Designing a minibinder for a bacterial metal-dependent phosphohydrolase

The target phosphohydrolase, or possibly one domain of it: MSTTDIVADIFDRFARNGHREYGESVTQEQHALQTAHLAEQDGADDLLVAAALLHDFGHLLHDEDAAAKGIDAIHEQIGAKFLSQHFAPEVVEPGRLHVQAKRYLCAVSRGYHATLSPASVRSLALQGGPFTADEIDAFRQNPHWKAAVRLRHWDDGGKDPQMQTPPLEHYRSHIAAGLQK

The starting binder, 71 residues long: SKYEKAMAALYEEMDALFREVQELKKELAAGGDPKEVMAKIEAALDEIESVLASMKMEVRREEIRKALGLQ

Here is the predicted structure of the unmutated complex.
Amino acid sequence: MSTTDIVADIFDRFARNGHREYGESVTQEQHALQTAHLAEQDGADDLLVAAALLHDFGHLLHDEDAAAKGIDAIHEQIGAKFLSQHFAPEVVEPGRLHVQAKRYLCAVSRGYHATLSPASVRSLALQGGPFTADEIDAFRQNPHWKAAVRLRHWDDGGKDPQMQTPPLEHYRSHIAAGLQK
Amino acid sequence: SKYEKAMAALYEEMDALFREVQELKKELAAGGDPKEVMAKIEAALDEIESVLASMKMEVRREEIRKALGLQ
């Protein structure tokens, strides 16, 4: 399979659906670009930057508004299912786990819980609340759990309507680097 | 303010983690299993790094509020 086909498909989905409201005054595309930009500024490698860019890609896989269909609750699972057909685990797993990383951080860090926006507090409840002790132990068994925690922090920061980021084209090489061989 | 409350909670958590590391150092000096104690120290350092990341994002959020006039 040509690597150009899947990369072109990703760019097309951003072009068609990236203007959807993420919430908190940014679009889905702005949120994706800001999360990837914060990852780069934090020194993440190319695959983790691609993971940051694509972590919410599940919201772009449907031609209808995801919020109207309730897709928000499982978007990371939908995105991970699609991306796993094309990308290495280093690109897919941090995003698949990024909601779990929020639940993890809320269970282990009172300080982190105190930083959540009202929207993030409401979504936490819908996502199952802070992890239990058993869930913490299970989460830490995944070899990508630390990457998911790093990604979670960038995700929390990617909500700035005034942030300037590189354009989507800047990330073409990061996306291509993450493709399965 | 929400900023002041969040930062106070983060500072308190940081202090607790440094105390935990000091206790683990004592356990190592007292003959605790080096492999087990070092793993606990590594876990505590990972938690410190995450608290620092939370502080960075909260400071950034406060800077955004100021820039947008959201007091």
């Amino acid at each position: 399979m040509s690597t150009t086909d899947i990369v072109a498909d990703i760019f097309d989905r951003f072009a068609r659906n990236g203007h959807r409201e993420y919430g908190e005054s940014v679009t889905q595309e702005q949120h994706a670009l800001q999360t990837a930009h914060l990852a780069e500024q934090d020194g993440a490698d190319d695959l983790l930057v691609a993971a940051a860019l694509l972590h919410d890609f599940g919201h772009l896989l449907h031609d209808e508004d995801a919020a109207a269909k309730g897709i928000d609750a499982i978007h990371e699972q939908i995105g991970a299912k699609f991306l796993s057909q094309h990308f290495a685990p280093e690109v897919v797993e941090p995003g698949r786990l990024h909601v779990q990383a929020k639940r993890y951080l809320c269970a282990v860090s009172r300080g982190y819980h105190a930083t959540l926006s009202p929207a993030s507090v409401r979504s936490l409840a819908l996502q199952g609340g802070p992890f239990t002790a058993d869930e913490i132990d299970a989460f830490r068994q995944n070899p990508h759990w630390k990457a998911a925690v790093r990604l979670r922090h960038w995700d929390d920061g990617g909500k700035d309507p005034q942030m300037q980021t590189p354009p989507l084209e800047h990330y073409r090489s990061h996306i291509a680097a993450g493709l399965q061989k | 303010s929400k900023y002041e409350k969040a930062m106070a909670a983060l500072y308190e958590e940081m202090d607790a983690l440094f105390r935990e590391v000091q206790e683990l150092k004592k356990e190592l000096a007292a003959g605790g299993d080096p492999k087990e104690v070092m793993a606990k120290i590594e876990a505590a350092l990972d938690e410190i790094e995450s608290v620092l990341a939370s502080m960075k994002m909260e400071v950034r959020r406060e800077e955004i509020r100021k820039a947008l006039g959201l007091q």

The binder begins with two helices against the target. Helix 1 lies along target residues Ser109 to Leu116, while helix 2 reaches the target's Lys146, His153 and Asp160. All structures and binding changes here are computational predictions, not observations. Every mutation is in the binder, and each variant is compared with the parent sequence, meaning the best design so far.

1. Q: Would the p.Ala6Tyr, p.Ile64Tyr variant outcompete the parent sequence for the target? A: No, it is predicted to lose heavily. In the parent, Ala6 in helix 1 rests on the target's Ala114 and Thr115, and Ile64 in helix 2 rests on its Asp160. The variant has no reliable pose. Either aromatic ring could crowd the interface, but their effects cannot be separated.

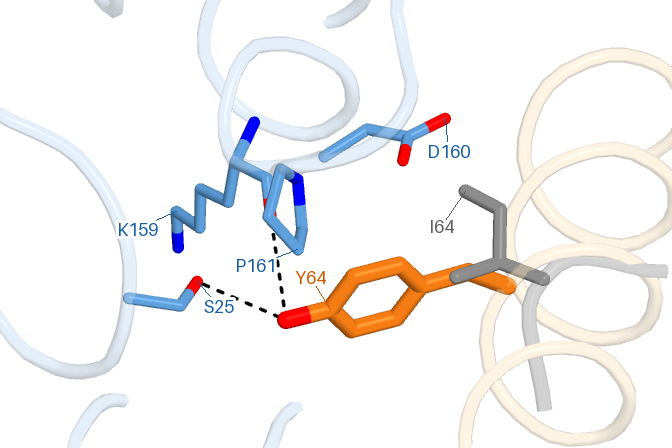
The p.Ile64Tyr site beside target Ser25, Lys159, Asp160 and Pro161, with the old side chain gray, the new one orange and target residues blue. Throughout, dashed lines are the polar contacts of just the one model drawn; the discussion ignores those that don't recur across predictions.

2. Q: Is the p.Glu47Ile variant a stronger binder than the parent sequence, or a weaker one? A: A much weaker one, by prediction. Glu47 in helix 2 only grazes the target's Arg140, and the variant's placement is uncertain. A branched hydrophobic side chain may suit this charged neighborhood poorly, though so faint a contact hardly explains the size of the drop.

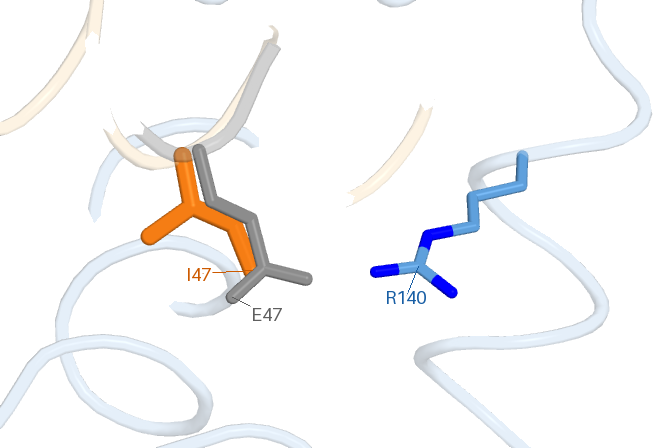
The p.Glu47Ile variant laid onto the parent's pose, near target Arg140.

3. Q: What is the net effect on binding of p.Val51Ala with p.Glu58Asp? A: A large predicted loss. In helix 2, Val51 brushes the target's Ser109 and Glu58 its Thr115. Both mutations shorten a side chain, which might remove support from the interface, but no dependable pose emerges to show this.

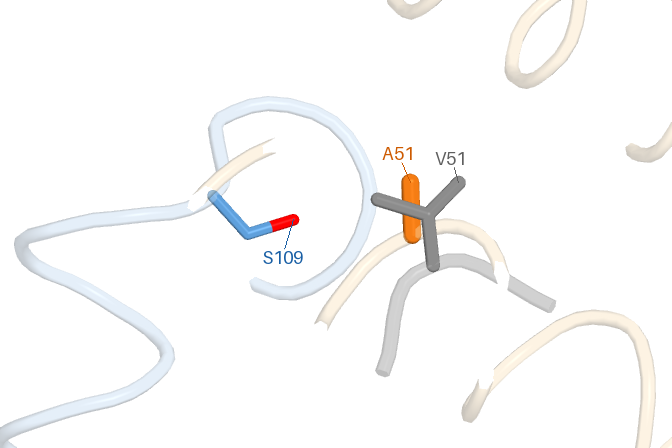
The p.Val51Ala site beside target Ser109.

4. Q: I'm deciding whether to order the p.Arg61Leu, p.Leu68Ser variant. Does it bind better or worse than the parent sequence? A: Far worse, according to the model. Late in helix 2, Arg61 lightly touches the target's Thr115 and Asp156, and Leu68 its Pro161 and Gln162. The variant cannot be placed with confidence. Losing a positive charge near an aspartate could matter, as could losing leucine's nonpolar surface.

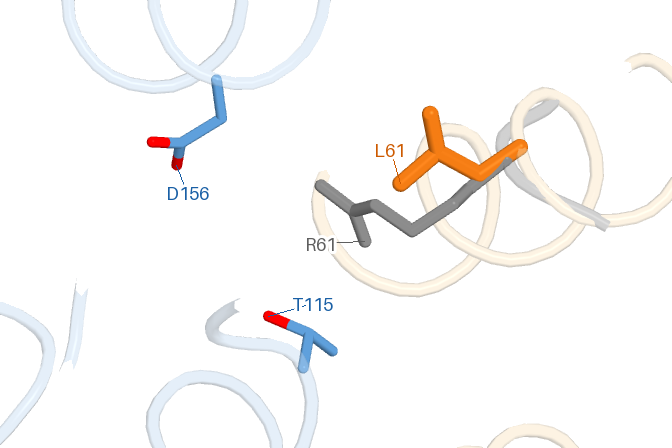
The p.Arg61Leu site, laid onto the parent's pose, with target Thr115 and Asp156.

5. Q: Would the p.Arg60Pro variant outcompete the parent sequence? A: No, it is expected to fall far behind. Arg60 only skims the target's Leu38 and Met163, but it sits within helix 2. Proline lacks the backbone amide hydrogen that a helix needs, so distortion may explain why no convincing pose is found.

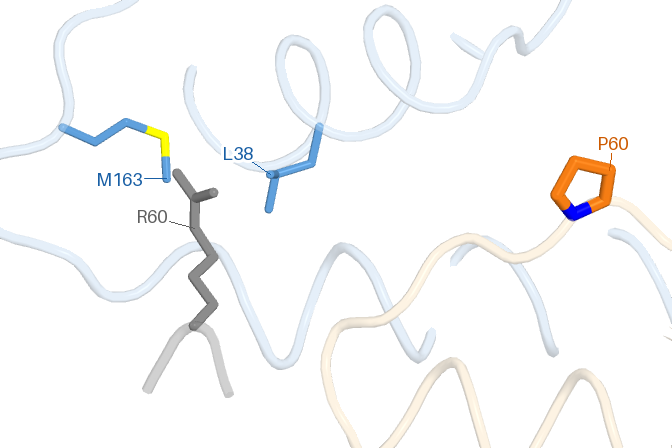
The p.Arg60Pro variant laid onto the parent's pose, near target Leu38 and Met163.

6. Q: Which better describes the p.Lys2Val, p.Glu13His variant, stronger or weaker than the parent sequence? A: Much weaker, as modelled, and without a trustworthy pose. In helix 1, Lys2 hydrogen-bonds to the target backbone at Ala114 and Leu116. Glu13 bonds to and packs against target Ser109, and bonds to the backbone of Arg110 and Gly111. Valine's side chain cannot form hydrogen bonds, and histidine is a poor stand-in for a carboxylate, so either change could be costly.

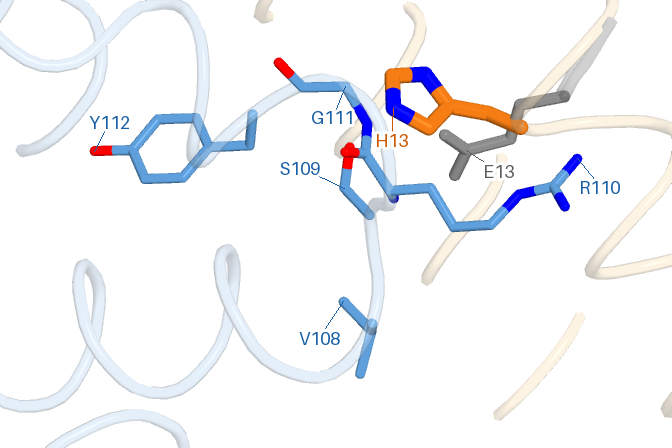
The p.Glu13His site beside target Val108 through Tyr112.

7. Q: What is the net effect of p.Ser54Gln on binding? A: A large loss is predicted. Ser54 in helix 2 makes slight contact with the target's Tyr112, Thr115 and His153. The variant's pose is unresolved, but glutamine may simply be too long to fit among these neighbors.

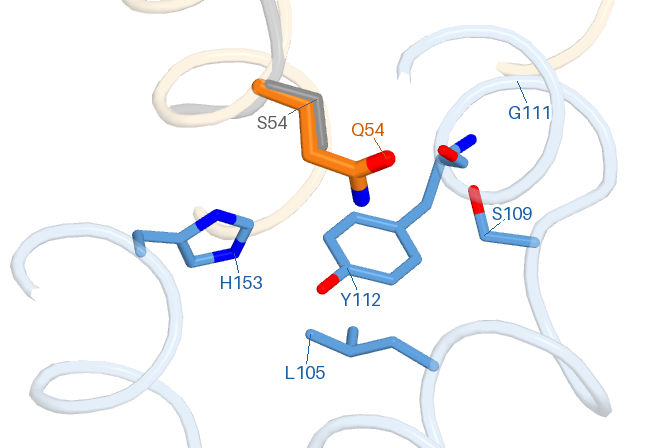
The p.Ser54Gln variant laid onto the parent's pose, among target Leu105, Ser109, Gly111, Tyr112 and His153.

8. Q: Before I order the p.Glu58Asp variant, does it bind better or worse than the parent sequence? A: Worse; predicted binding drops. Glu58 just reaches the target's Thr115, whereas the Asp58 variant has no reliable pose. The charge is unchanged, so shorter reach or aspartate's weaker preference for helices may be responsible. The drop is smaller than in variant 3, suggesting that p.Val51Ala adds harm there.

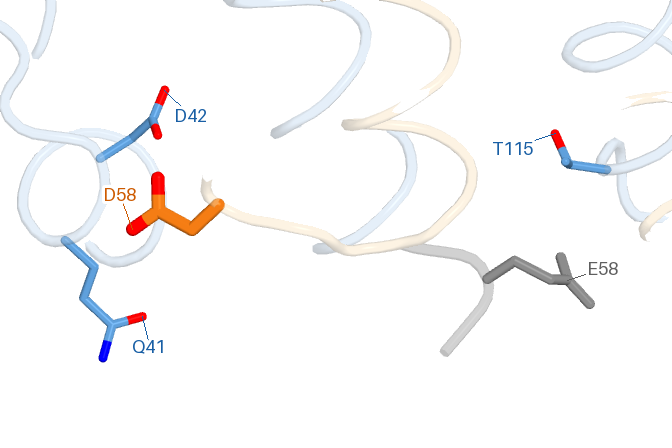
The p.Glu58Asp variant laid onto the parent's pose, with target Gln41, Asp42 and Thr115.

9. Q: Would the p.Ala9Glu, p.Glu47Lys variant outcompete the parent sequence? A: Plausibly not; the prediction has them evenly matched. Ala9 in helix 1 grazes the target's Gly111 and Ala114, while Glu9 forms a salt bridge with Arg110 and packs against Ala114. Lys47 gives up the faint contact with target Arg140 and finds no steady partner. A gain and a loss may cancel, or both may be small.

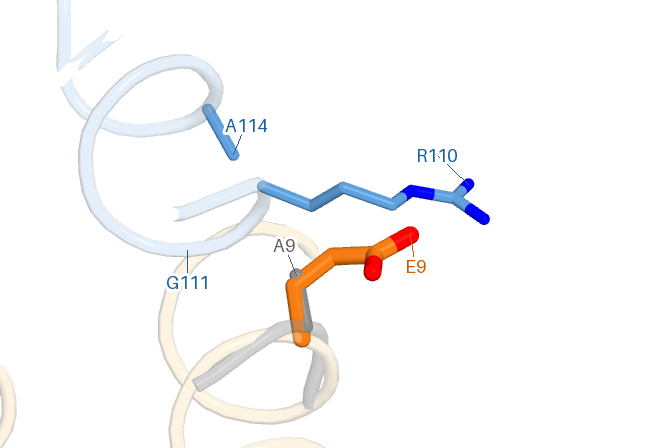
The p.Ala9Glu site with target Arg110, Gly111 and Ala114.

10. Q: Is the p.Ala6Trp, p.Arg61Lys variant stronger or weaker than the parent sequence? A: Weaker, the model predicts, with no dependable pose. Tryptophan may be too bulky where Ala6 meets the target's Ala114 and Thr115. Lysine keeps Arg61's charge near target Asp156 but has less reach and fewer hydrogen-bond donors, so it could share the blame.

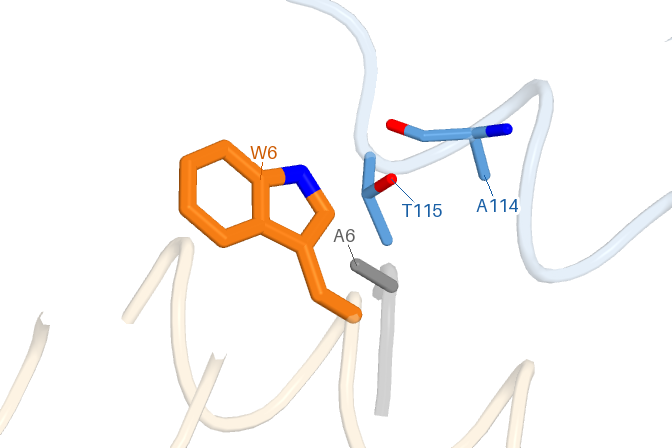
The p.Ala6Trp site beside target Ala114 and Thr115.

11. Q: What net effect does p.Ser54Arg have on binding? A: A large computed loss. Serine's light contacts with the target's Tyr112, Thr115 and His153 give way to an uncertain pose. Neutral glutamine and charged arginine both fare badly here, which points to size as the likely problem.

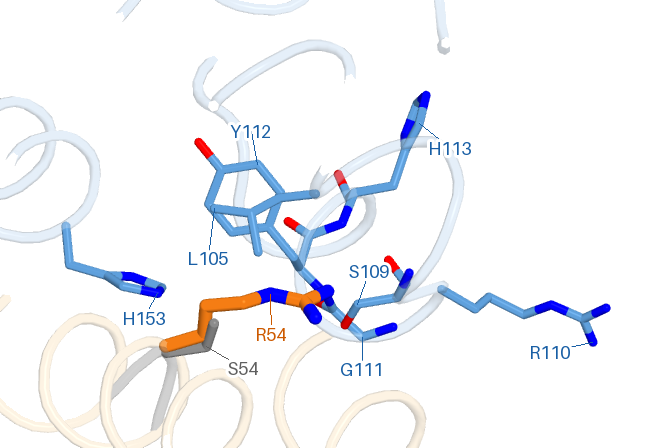
The p.Ser54Arg variant laid onto the parent's pose, among target Leu105, Ser109 through His113, and His153.

12. Q: I'm considering the p.Ala9Leu variant. Does it bind better or worse than the parent sequence? A: Far better, by prediction. Where alanine only brushes the target's Gly111 and Ala114, leucine packs against Arg110 and Gly111, probably covering the nonpolar stem of the arginine. Helix 2 also gains: Glu58 packs against target Thr115, and Arg61 hydrogen-bonds to the backbone of target Asp156. Filling one gap may seat the whole binder better. This variant becomes the parent sequence.

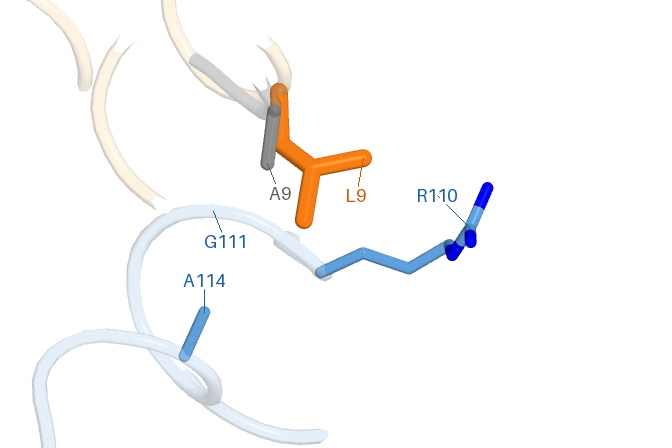
The p.Ala9Leu site with target Arg110, Gly111 and Ala114.

13. Q: Would the p.Ala6Ile variant outcompete the new parent sequence? A: Plausibly not; their predicted binding is about level. Isoleucine rests on the target's Ala114 and Thr115, as alanine does. Leu68 gains packing against target Gln162, but Lys2 loses its bonds to the target backbone at Thr115 and Leu116, and Leu9 loses its packing against target Arg110. The extra bulk seems merely to redistribute contacts, and Ala6 stays.

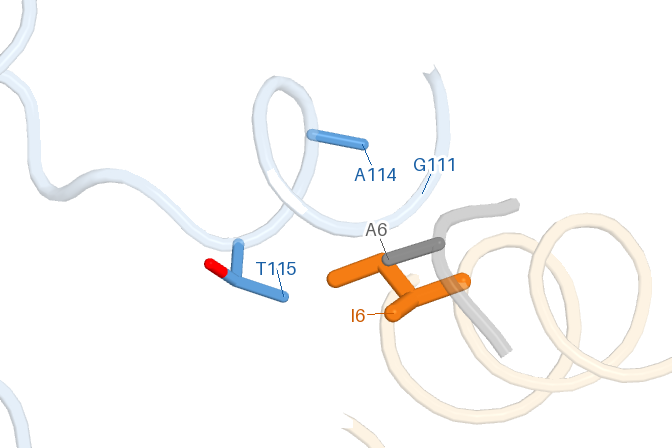
The p.Ala6Ile site with target Gly111, Ala114 and Thr115.

14. Q: Which better describes the p.Glu13Asp, p.Ile64Ser variant, stronger or weaker than the parent sequence? A: Stronger, as modelled. Asp13 keeps the contacts with target Ser109 and the Gly111 backbone, though not the Arg110 backbone bond. Ser64 replaces nonpolar packing against target Asp160 with a hydrogen bond, plausibly a better match for a carboxylate. Elsewhere, Glu12 forms a salt bridge with target Arg110 and Glu47 bonds to and packs against target Tyr104, while Leu9 loses its packing against target Gly111. Neither mutation can be credited alone, and both enter the parent sequence.

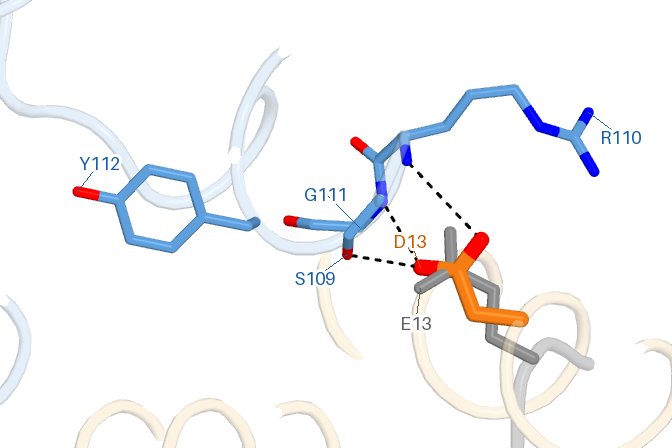
The p.Glu13Asp site beside target Ser109 through Tyr112.

15. Q: What is the net effect of p.Ala6Ile on this updated parent sequence? A: Essentially none is predicted. Ile6 keeps alanine's contacts with the target's Ala114 and Thr115, while Lys2 loses its backbone bond to target Leu116 and Glu58 its packing against target Thr115. Isoleucine again appears tolerated without helping, and is not kept.

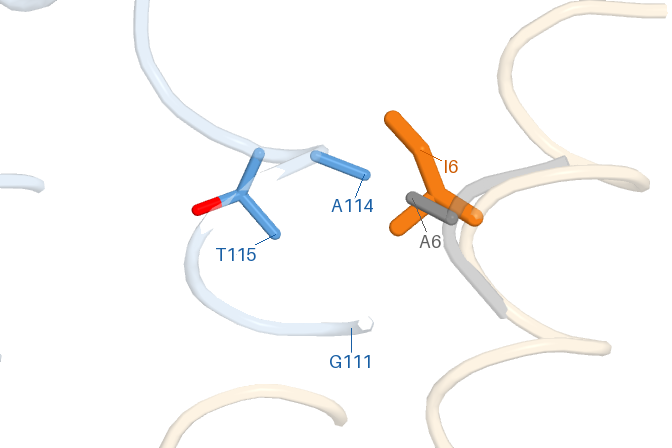
The p.Ala6Ile site in the updated binder, with target Gly111, Ala114 and Thr115.

16. Q: If I order the p.Ser50Ala variant, does it bind better or worse than the parent sequence? A: Better; predicted binding improves. Position 50 in helix 2 loses its side-chain hydrogen bond to the target's His153 but keeps the backbone one, and Ser54 gains a bond to that histidine. Glu47 loses its contacts with target Tyr104 and its salt bridge with target Arg140. The contacts alone do not explain the gain, although alanine may stabilize the helix while Ser54 takes over from the lost hydroxyl. The mutation is kept.

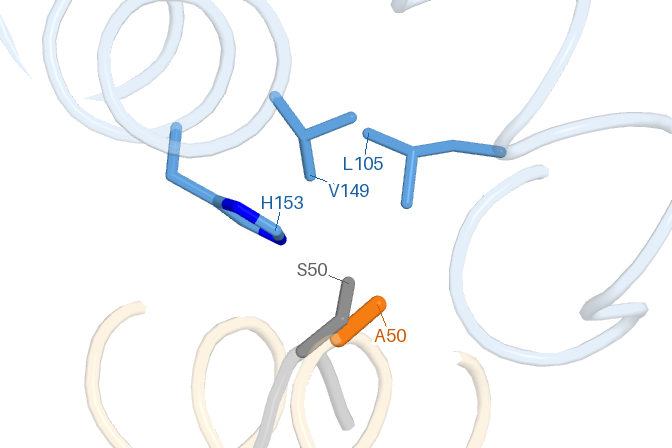
The p.Ser50Ala site with target Leu105, Val149 and His153.

The best design carries p.Ala9Leu, p.Glu13Asp, p.Ser50Ala and p.Ile64Ser. It is predicted to bind far better than the starting binder, and its interface is modelled with confidence.

Its sequence: SKYEKAMALLYEDMDALFREVQELKKELAAGGDPKEVMAKIEAALDEIEAVLASMKMEVRREESRKALGLQ

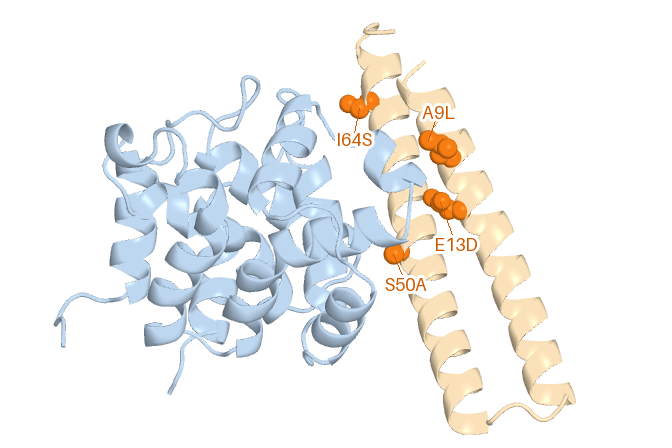
The final complex, with the target pale blue, the binder pale orange and side chains that differ from the start as orange spheres.

What does this target want from a binder? On helix 1, the predictions favor leucine at position 9 against target Arg110, the clearest single gain. They also favor acids at 12 and 13, facing the target's Arg110 and its Ser109 to Gly111 stretch. Lys2 bonds to the target backbone at Leu116, Leu10 covers target Gly111, and alanine suffices at position 6.

On helix 2, the predictions favor small residues around target His153: Ala50, Ala53 and Ser54. The binder's Asp46 pairs with target Arg140 and Lys146, and its Met57 lies against target Trp154 and Gly157, though neither is varied here. Glu58 reaches target Thr115, Arg60 meets target Leu38 and Gln41, Arg61 bonds to the backbone of target Asp156, and Ser64 offers a hydroxyl to target Asp160.

The predictions disfavor long side chains at 54, isoleucine at 47, aspartate at 58 and proline at 60. Aromatics at 6 or 64 are also suspect, though they appear only in paired mutations. Even residues that scarcely touch the target can be costly to change.